# Nanobody design against a cAMP regulatory protein

The target was a cAMP regulatory protein from Betaproteobacteria, possibly a single domain of the full protein. Its site spanned strands, loops and helices, mixing hydrophobic patches and exposed backbone with acidic and basic side chains.

Target sequence: METVRFLQQQPLFGGVGDAATQAIMQLMRPQEFAAGEVIVHEGDDGDSLFVICSGTVEVLKACPTAADPLGKRIAVLGVGDVFGEMELIDMQHRSASIRTLEPVRVLALDNGSLFRVYESDPPTFTLIVMNLARELSRRLRCIDDLAVRSPGTAAPATSD

Starting nanobody (VHH, 124 residues): QVQLQESGGGLVQAGGSLRLSCAASEHSFSNYAMGWFRQAPGKEREFVAAILRYDGSTYYADSVKGRFTISRDNAKRTQYLQMSSLKPEDTAVYYCAANGSGFGGVIFDNMDYWGQGTQVTVSS

The predicted pose of the binder on its target:
Amino acid sequence: METVRFLQQQPLFGGVGDAATQAIMQLMRPQEFAAGEVIVHEGDDGDSLFVICSGTVEVLKACPTAADPLGKRIAVLGVGDVFGEMELIDMQHRSASIRTLEPVRVLALDNGSLFRVYESDPPTFTLIVMNLARELSRRLRCIDDLAVRSPGTAAPATSD
Amino acid sequence: QVQLQESGGGLVQAGGSLRLSCAASEHSFSNYAMGWFRQAPGKEREFVAAILRYDGSTYYADSVKGRFTISRDNAKRTQYLQMSSLKPEDTAVYYCAANGSGFGGVIFDNMDYWGQGTQVTVSS
């Protein structure tokens, strides 16, 4: 079982106090997966984010030239990392598949549970949303830098 | 702001070994997920190895597993890629990459920081 301290160390829970973290943890669903299992398929409906508590996963995006039916590996995520957060916010289909590289434990937080946090503790809900927004802002900045500095990819030299 | 500088590339015969180094300009190095990528002429950049931030877990591409070892020395702010049993297919420019603190593992097309690359050429 994951601890309040573990969750508080993760960026998603930045600034969230002990009691609030405990309450959110009770709304999260623990799940376990064996090596090679697909937690999320690209294109599926989804309304949950996942916090990795142990193990590693790979992120796969459909690619016509890839040997793997799920596509090309675009990331590897480990303990403390979050996936599925985009669909929690925008309620769109899953943008990539997530497959385990070893046995994995996660905590899942669905949109309905996040809404209960909003109803009972709006300041904590606000912190969670701000933490998600901060991560998305960081990723957007990295995309700009990557496009400029990545060898062998077309530079976005004429940025809009 | 992290600057990454690779070194240790060169020409080596098949079956040989090389050690690549990647020096970082910043403290807090231990909080970064780090990796090595490579790109051969006419091919897309591909993932080689990762060392993850939280528990230092390592992960390798299937093509190099058992032959390459990633490690880091936080005191020297340097990560290493020890390459052994080198093959001509390993010929590429090798890039060091890192994500800053916060969310993240190794995101192959979205790493925060990249080095300029070092050439490794393996002759038969």

Numbering is sequential along each chain and follows no antibody scheme. All structures and binding effects here came from computation, not experiment.

In the starting model, the binder's CDR3 made backbone hydrogen bonds to target I74, V76, D81 and R138, while CDR2 reached target F6, Q9, R73 and V79. Binder E44, R53 and D112 formed salt bridges with target K72, D81 and R138, respectively. Each candidate was built on, and compared with, the best design so far, called the template.

## 1. Y59->W

The replacement Y59->W in CDR2 left computed binding about level. Tyrosine had hydrogen-bonded to target R73 and rested against R73, V76 and L101, whereas tryptophan kept only the latter two. The R73 contact therefore seemed dispensable. The template was unchanged.

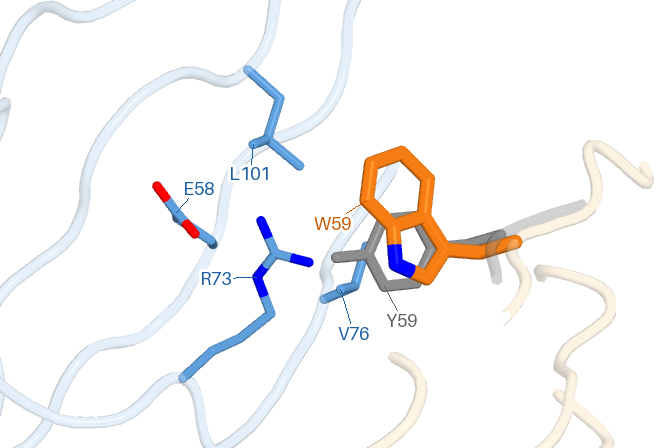
Y59->W near target E58, R73, V76 and L101, with the old side chain in gray, the new one in orange and target residues in blue. Each close-up shows one of several predicted models, with close polar atoms joined by dashes; the text counts only contacts that most of the models share.

## 2. R53->M/G104->E

The candidate R53->M/G104->E was predicted to bind far worse and was dropped. No reliable binding pose emerged. In CDR2, R53 had formed a salt bridge with target D81, while G104 in CDR3 had only grazed target D81 and R138. Removing a positive charge and adding a negative one near that aspartate may have been costly, but the two effects could not be separated.

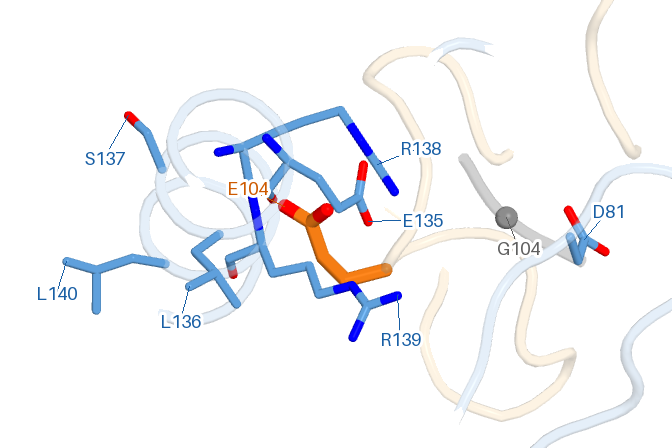
G104->E laid onto the template's pose, with target D81, E135, R138 and R139 among the residues shown.

## 3. G105->S

With G105->S in CDR3, computed binding went down, so the template stayed. The glycine backbone had hydrogen-bonded to target D81, but the serine variant could not be placed with confidence. The loop may need glycine's small size or unusual backbone freedom here.

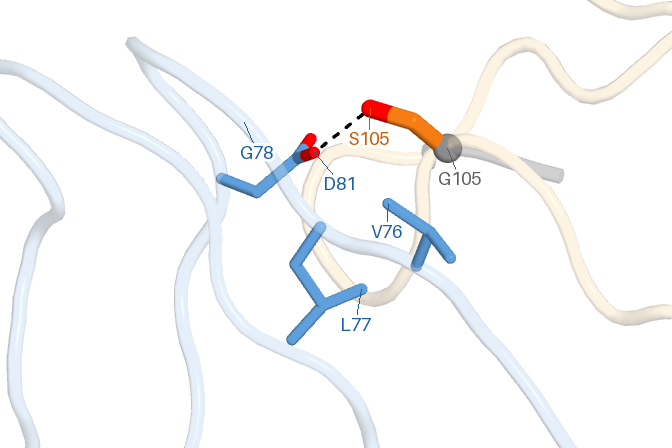
G105->S beside target V76, L77, G78 and D81.

## 4. G104->H

G104->H outperformed the template in silico and took its place. Where glycine had merely brushed the target, histidine lay against target L77 and hydrogen-bonded to E85 and the backbone of V82. Its ring can both donate and accept hydrogen bonds, which plausibly suited this partly acidic spot. Elsewhere, binder S101 gained a hydrogen bond to target R138, and binder N110 and D112 engaged target R139 through a backbone hydrogen bond and a salt bridge, respectively.

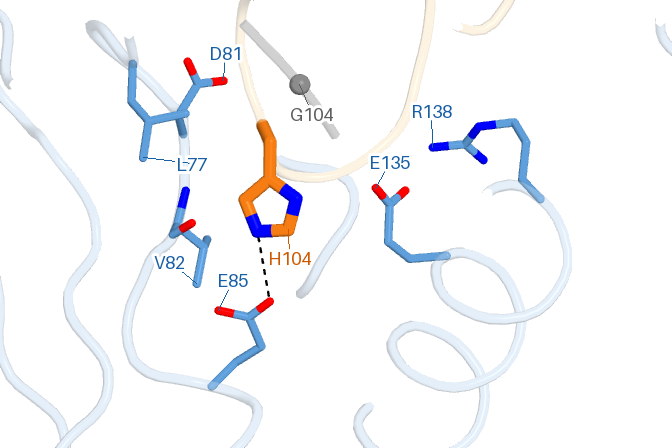
G104->H among target L77, D81, V82, E85, E135 and R138.

## 5. G105->Y

The predicted effect of G105->Y was strongly negative, and the candidate was discarded. Glycine's backbone had bonded to target D81; with tyrosine there was no credible pose to inspect. Together with the serine result, this suggested little tolerance for a side chain here, least of all a bulky one.

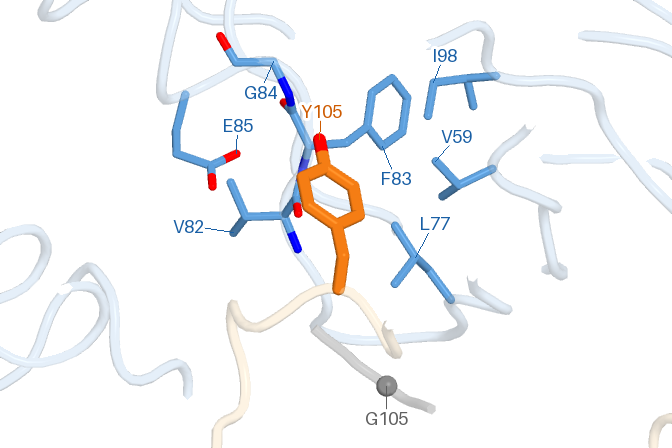
G105->Y laid onto the template's pose, near target V59, L77, V82, F83, G84, E85 and I98.

## 6. G102->Y/I107->V

The modelled interface deteriorated with G102->Y/I107->V, both in CDR3, and neither replacement was kept. Glycine had hardly reached the target, while tyrosine lay against target P11, R134, E135 and R138 and made a backbone hydrogen bond to E135. Isoleucine had contacted target R139, but the shorter valine only skimmed I74 and A75.

The pose also shifted. Some contacts formed, while binder F103 and N110 lost backbone hydrogen bonds to target E135 and R139, respectively. Either replacement could have been responsible.

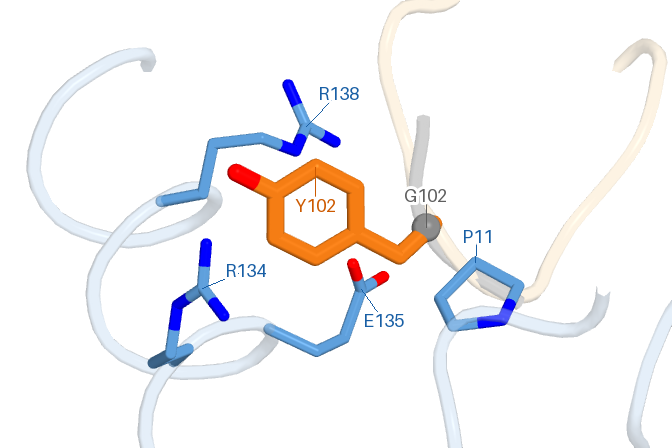
G102->Y beside target P11, R134, E135 and R138.

## 7. Y59->W

Y59->W, now on the template carrying H104, was predicted to bind worse and was set aside. Tryptophan retained tyrosine's contacts with target V76 and L101 and added T56. However, binder S101 and D112 lost contacts with target R138, and binder I107 left target R139, although D112 gained target C142. The cost may have arisen in CDR3, which would explain how a previously neutral replacement could matter once that loop had changed.

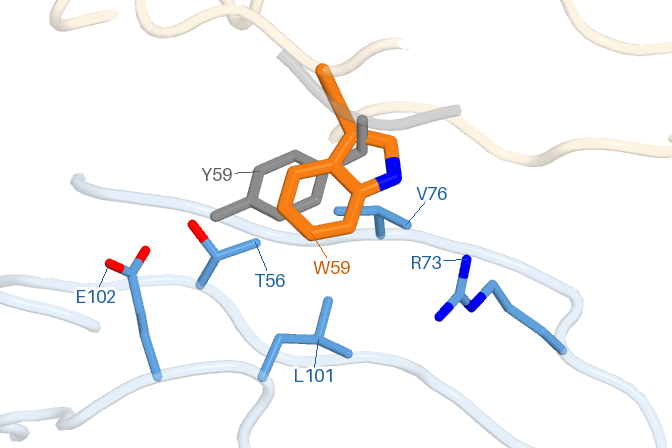
Y59->W near target T56, R73, V76, L101 and E102.

## 8. Y113->A

Y113->A in CDR3 made no appreciable difference in silico, and the template was retained. Neither residue touched the target consistently, which fit the result. Binder R53 gained hydrogen bonds to target Q10 and the backbone of G80 without evident benefit.

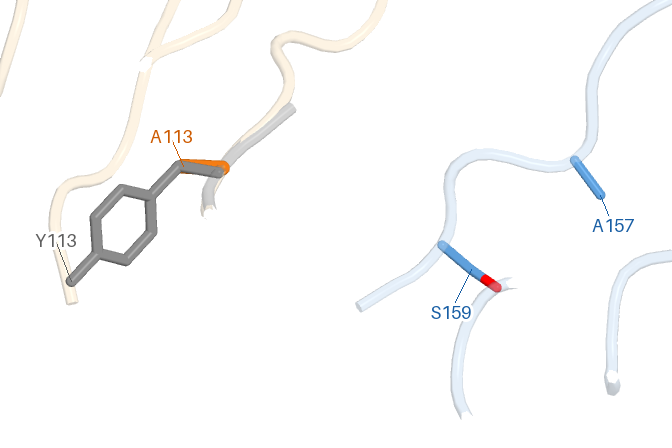
Y113->A with target A157 and S159.

## 9. Y59->P

Computed binding went up with Y59->P, making this candidate the template. Tyrosine had covered target V76 and L101, while proline touched only V76. Meanwhile, binder F47 and L52 gained contact with target V76, and L52 also with L77, though binder D112 lost its packing against target R138. A compact residue may have let its neighbors settle onto this hydrophobic patch, something the larger tryptophan had not offered.

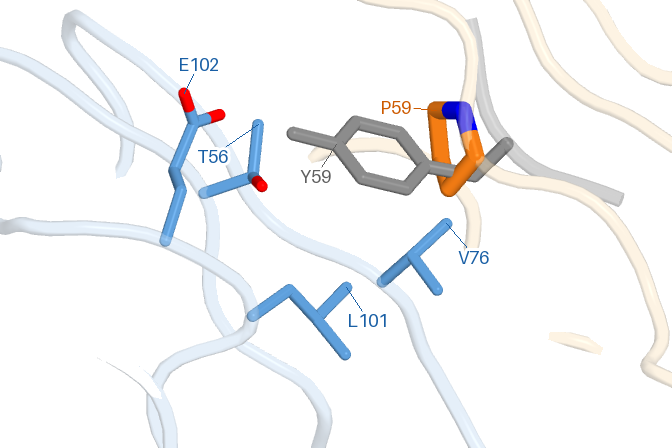
Y59->P near target T56, V76, L101 and E102.

## 10. N110->W

N110->W in CDR3 underperformed in silico and was not carried forward. Asparagine had rested on target R139, whereas tryptophan lay on I143. Binder L52 also lost touch with target T56 and V76. The large ring may have disturbed the overall fit more than its new hydrophobic contact could repay.

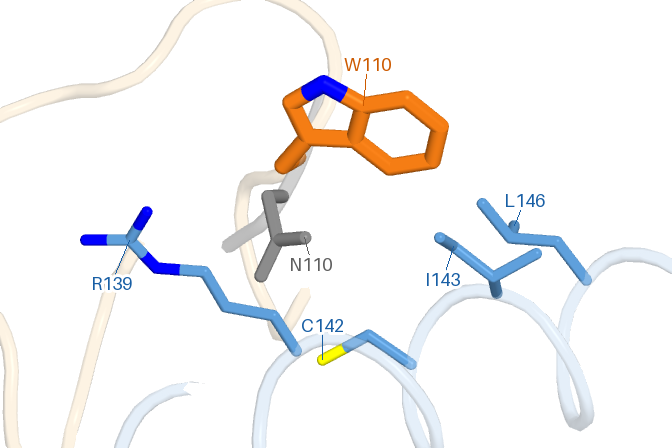
N110->W beside target R139, C142, I143 and L146.

## 11. L52->V/D109->G

For L52->V/D109->G, the modelled interface deteriorated sharply, leaving the template in place. The variant had no dependable pose. L52 in CDR2 had nestled against target T56, V76 and L77, while D109 in CDR3 had scarcely reached target L146. Shortening the leucine could have weakened that packing, and glycine could have loosened CDR3, but neither replacement was tried alone.

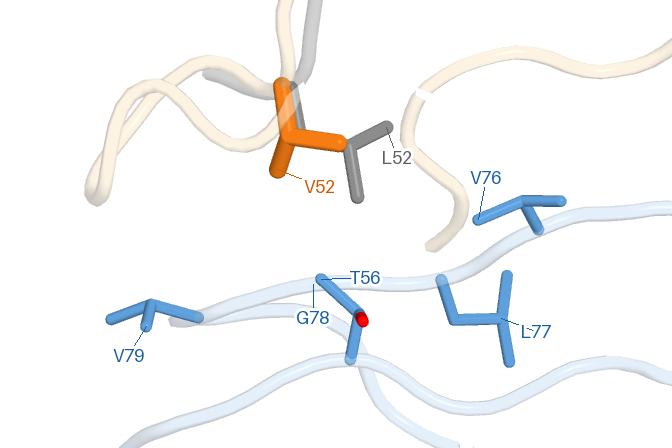
L52->V near target T56, V76, L77, G78 and V79.

## 12. V106->I

The predicted effect of V106->I in CDR3 was neutral, so valine stayed. Both residues leaned on target V76 and formed a backbone-to-backbone hydrogen bond with it, as might be expected of two similar branched side chains. Binder L52 lost its own contact with that target residue at no apparent cost.

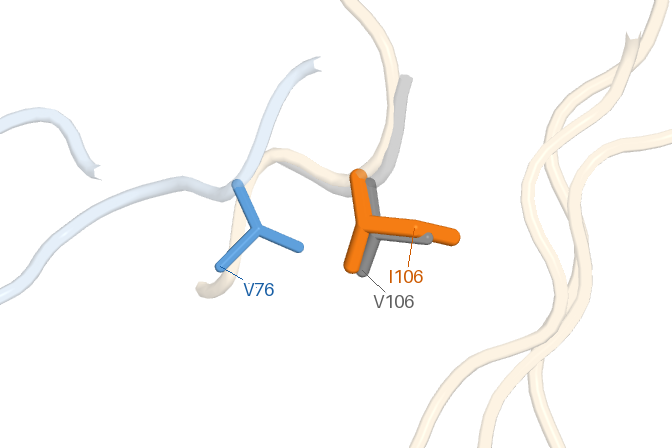
V106->I beside target V76.

## 13. S101->F/I107->Y

The candidate S101->F/I107->Y was predicted to bind better and became the template. In CDR3, phenylalanine traded serine's backbone hydrogen bond to target R138 for packing on target P11. Isoleucine had touched target A75, while tyrosine spanned A75, L77 and R139. Aromatic rings often sit well against proline and arginine, so either replacement may have helped.

Binder R53 and D112 also gained packing on target P11 and R138, respectively. Binder H104 lost its hydrogen bond to target V82 and gained one, through its backbone, to target E135.

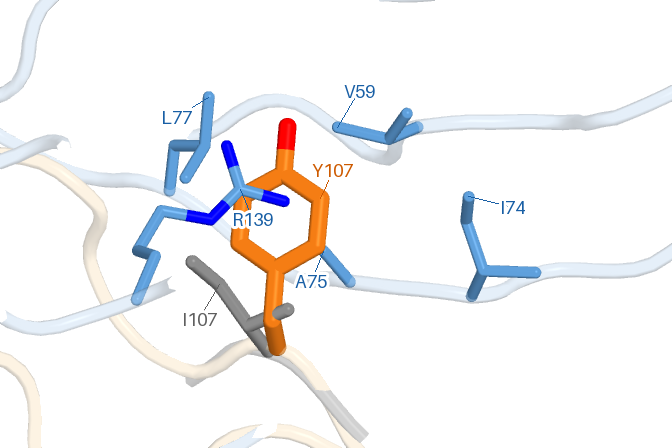
I107->Y among target V59, I74, A75, L77 and R139.

## 14. S57->V

S57->V in CDR2 sent computed binding down and was not adopted. Serine had lightly touched target T56, while valine lay against target E102 and made a backbone hydrogen bond to it. Other contacts appeared, including binder P59 with target L101, but binder F47 and L52 came away from target V76, and L52 from T56 too. Loosening that whole cluster may have outweighed the gains.

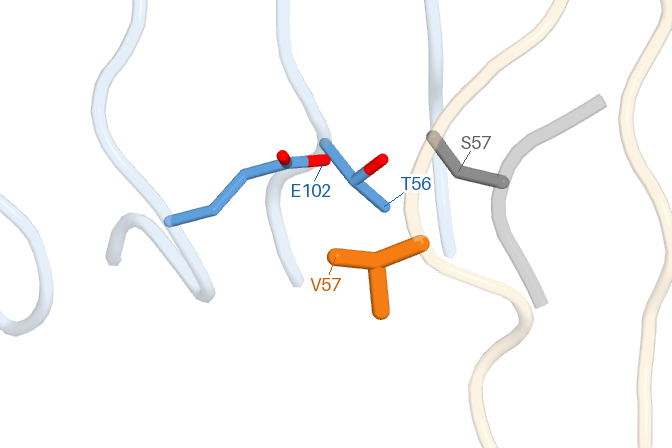
S57->V near target T56 and E102, with the old binder laid onto the new pose.

## 15. Y107->K

Y107->K underperformed by a wide margin in silico, and tyrosine was kept. Its ring had spanned target A75, L77 and R139, whereas the lysine variant gave no trustworthy pose. A positive charge was probably ill suited to a hydrophobic surface bordered by arginine.

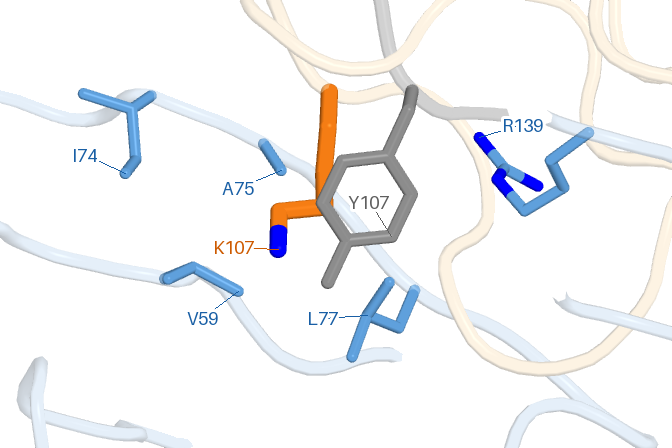
Y107->K among target V59, I74, A75, L77 and R139.

## The resulting design

The best design overall was candidate 13, carrying Y59->P/S101->F/G104->H/I107->Y. It was predicted to bind far better than the starting nanobody, and its interface was modelled with confidence.

Final sequence: QVQLQESGGGLVQAGGSLRLSCAASEHSFSNYAMGWFRQAPGKEREFVAAILRYDGSTPYADSVKGRFTISRDNAKRTQYLQMSSLKPEDTAVYYCAANGFGFHGVYFDNMDYWGQGTQVTVSS

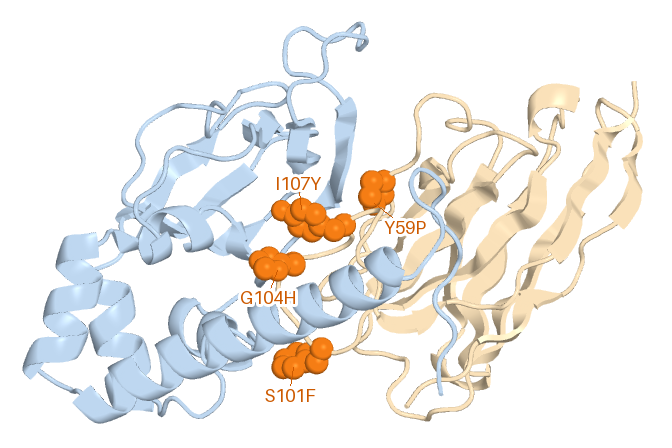
The whole final complex, with the target in pale blue, the binder in pale orange and side chains that differ from the start as orange spheres.

## What the target wants from a binder

The predictions favored a CDR3 that paired with the target's backbone, through binder F103, V106 and F108 to target V82, V76 and I74, respectively. They favored glycine at binder position 105, bonded to target D81, and histidine at 104, which in the final model hydrogen-bonded to target E85 and E135.

Aromatic side chains surrounded this core. Binder F103 sat among target P11, L12, V82 and L132, and binder F108 lay along target R73 to V76. Binder F101 on target P11 and binder Y107 on target A75, L77 and R139 were favored as a pair.

Around target V76, the models preferred a compact proline at binder position 59 alongside binder F47 and L52. Salt bridges from binder R53 to target D81 and binder D112 to target R138 completed the interface, though neither was tested alone.

The predictions argued against serine or tyrosine at binder position 105, lysine at 107, valine at 57 and tryptophan at 110 or, once H104 was present, at 59. They also disfavored the pairs R53->M/G104->E, G102->Y/I107->V and L52->V/D109->G. New local contacts tended not to pay when established ones elsewhere were lost.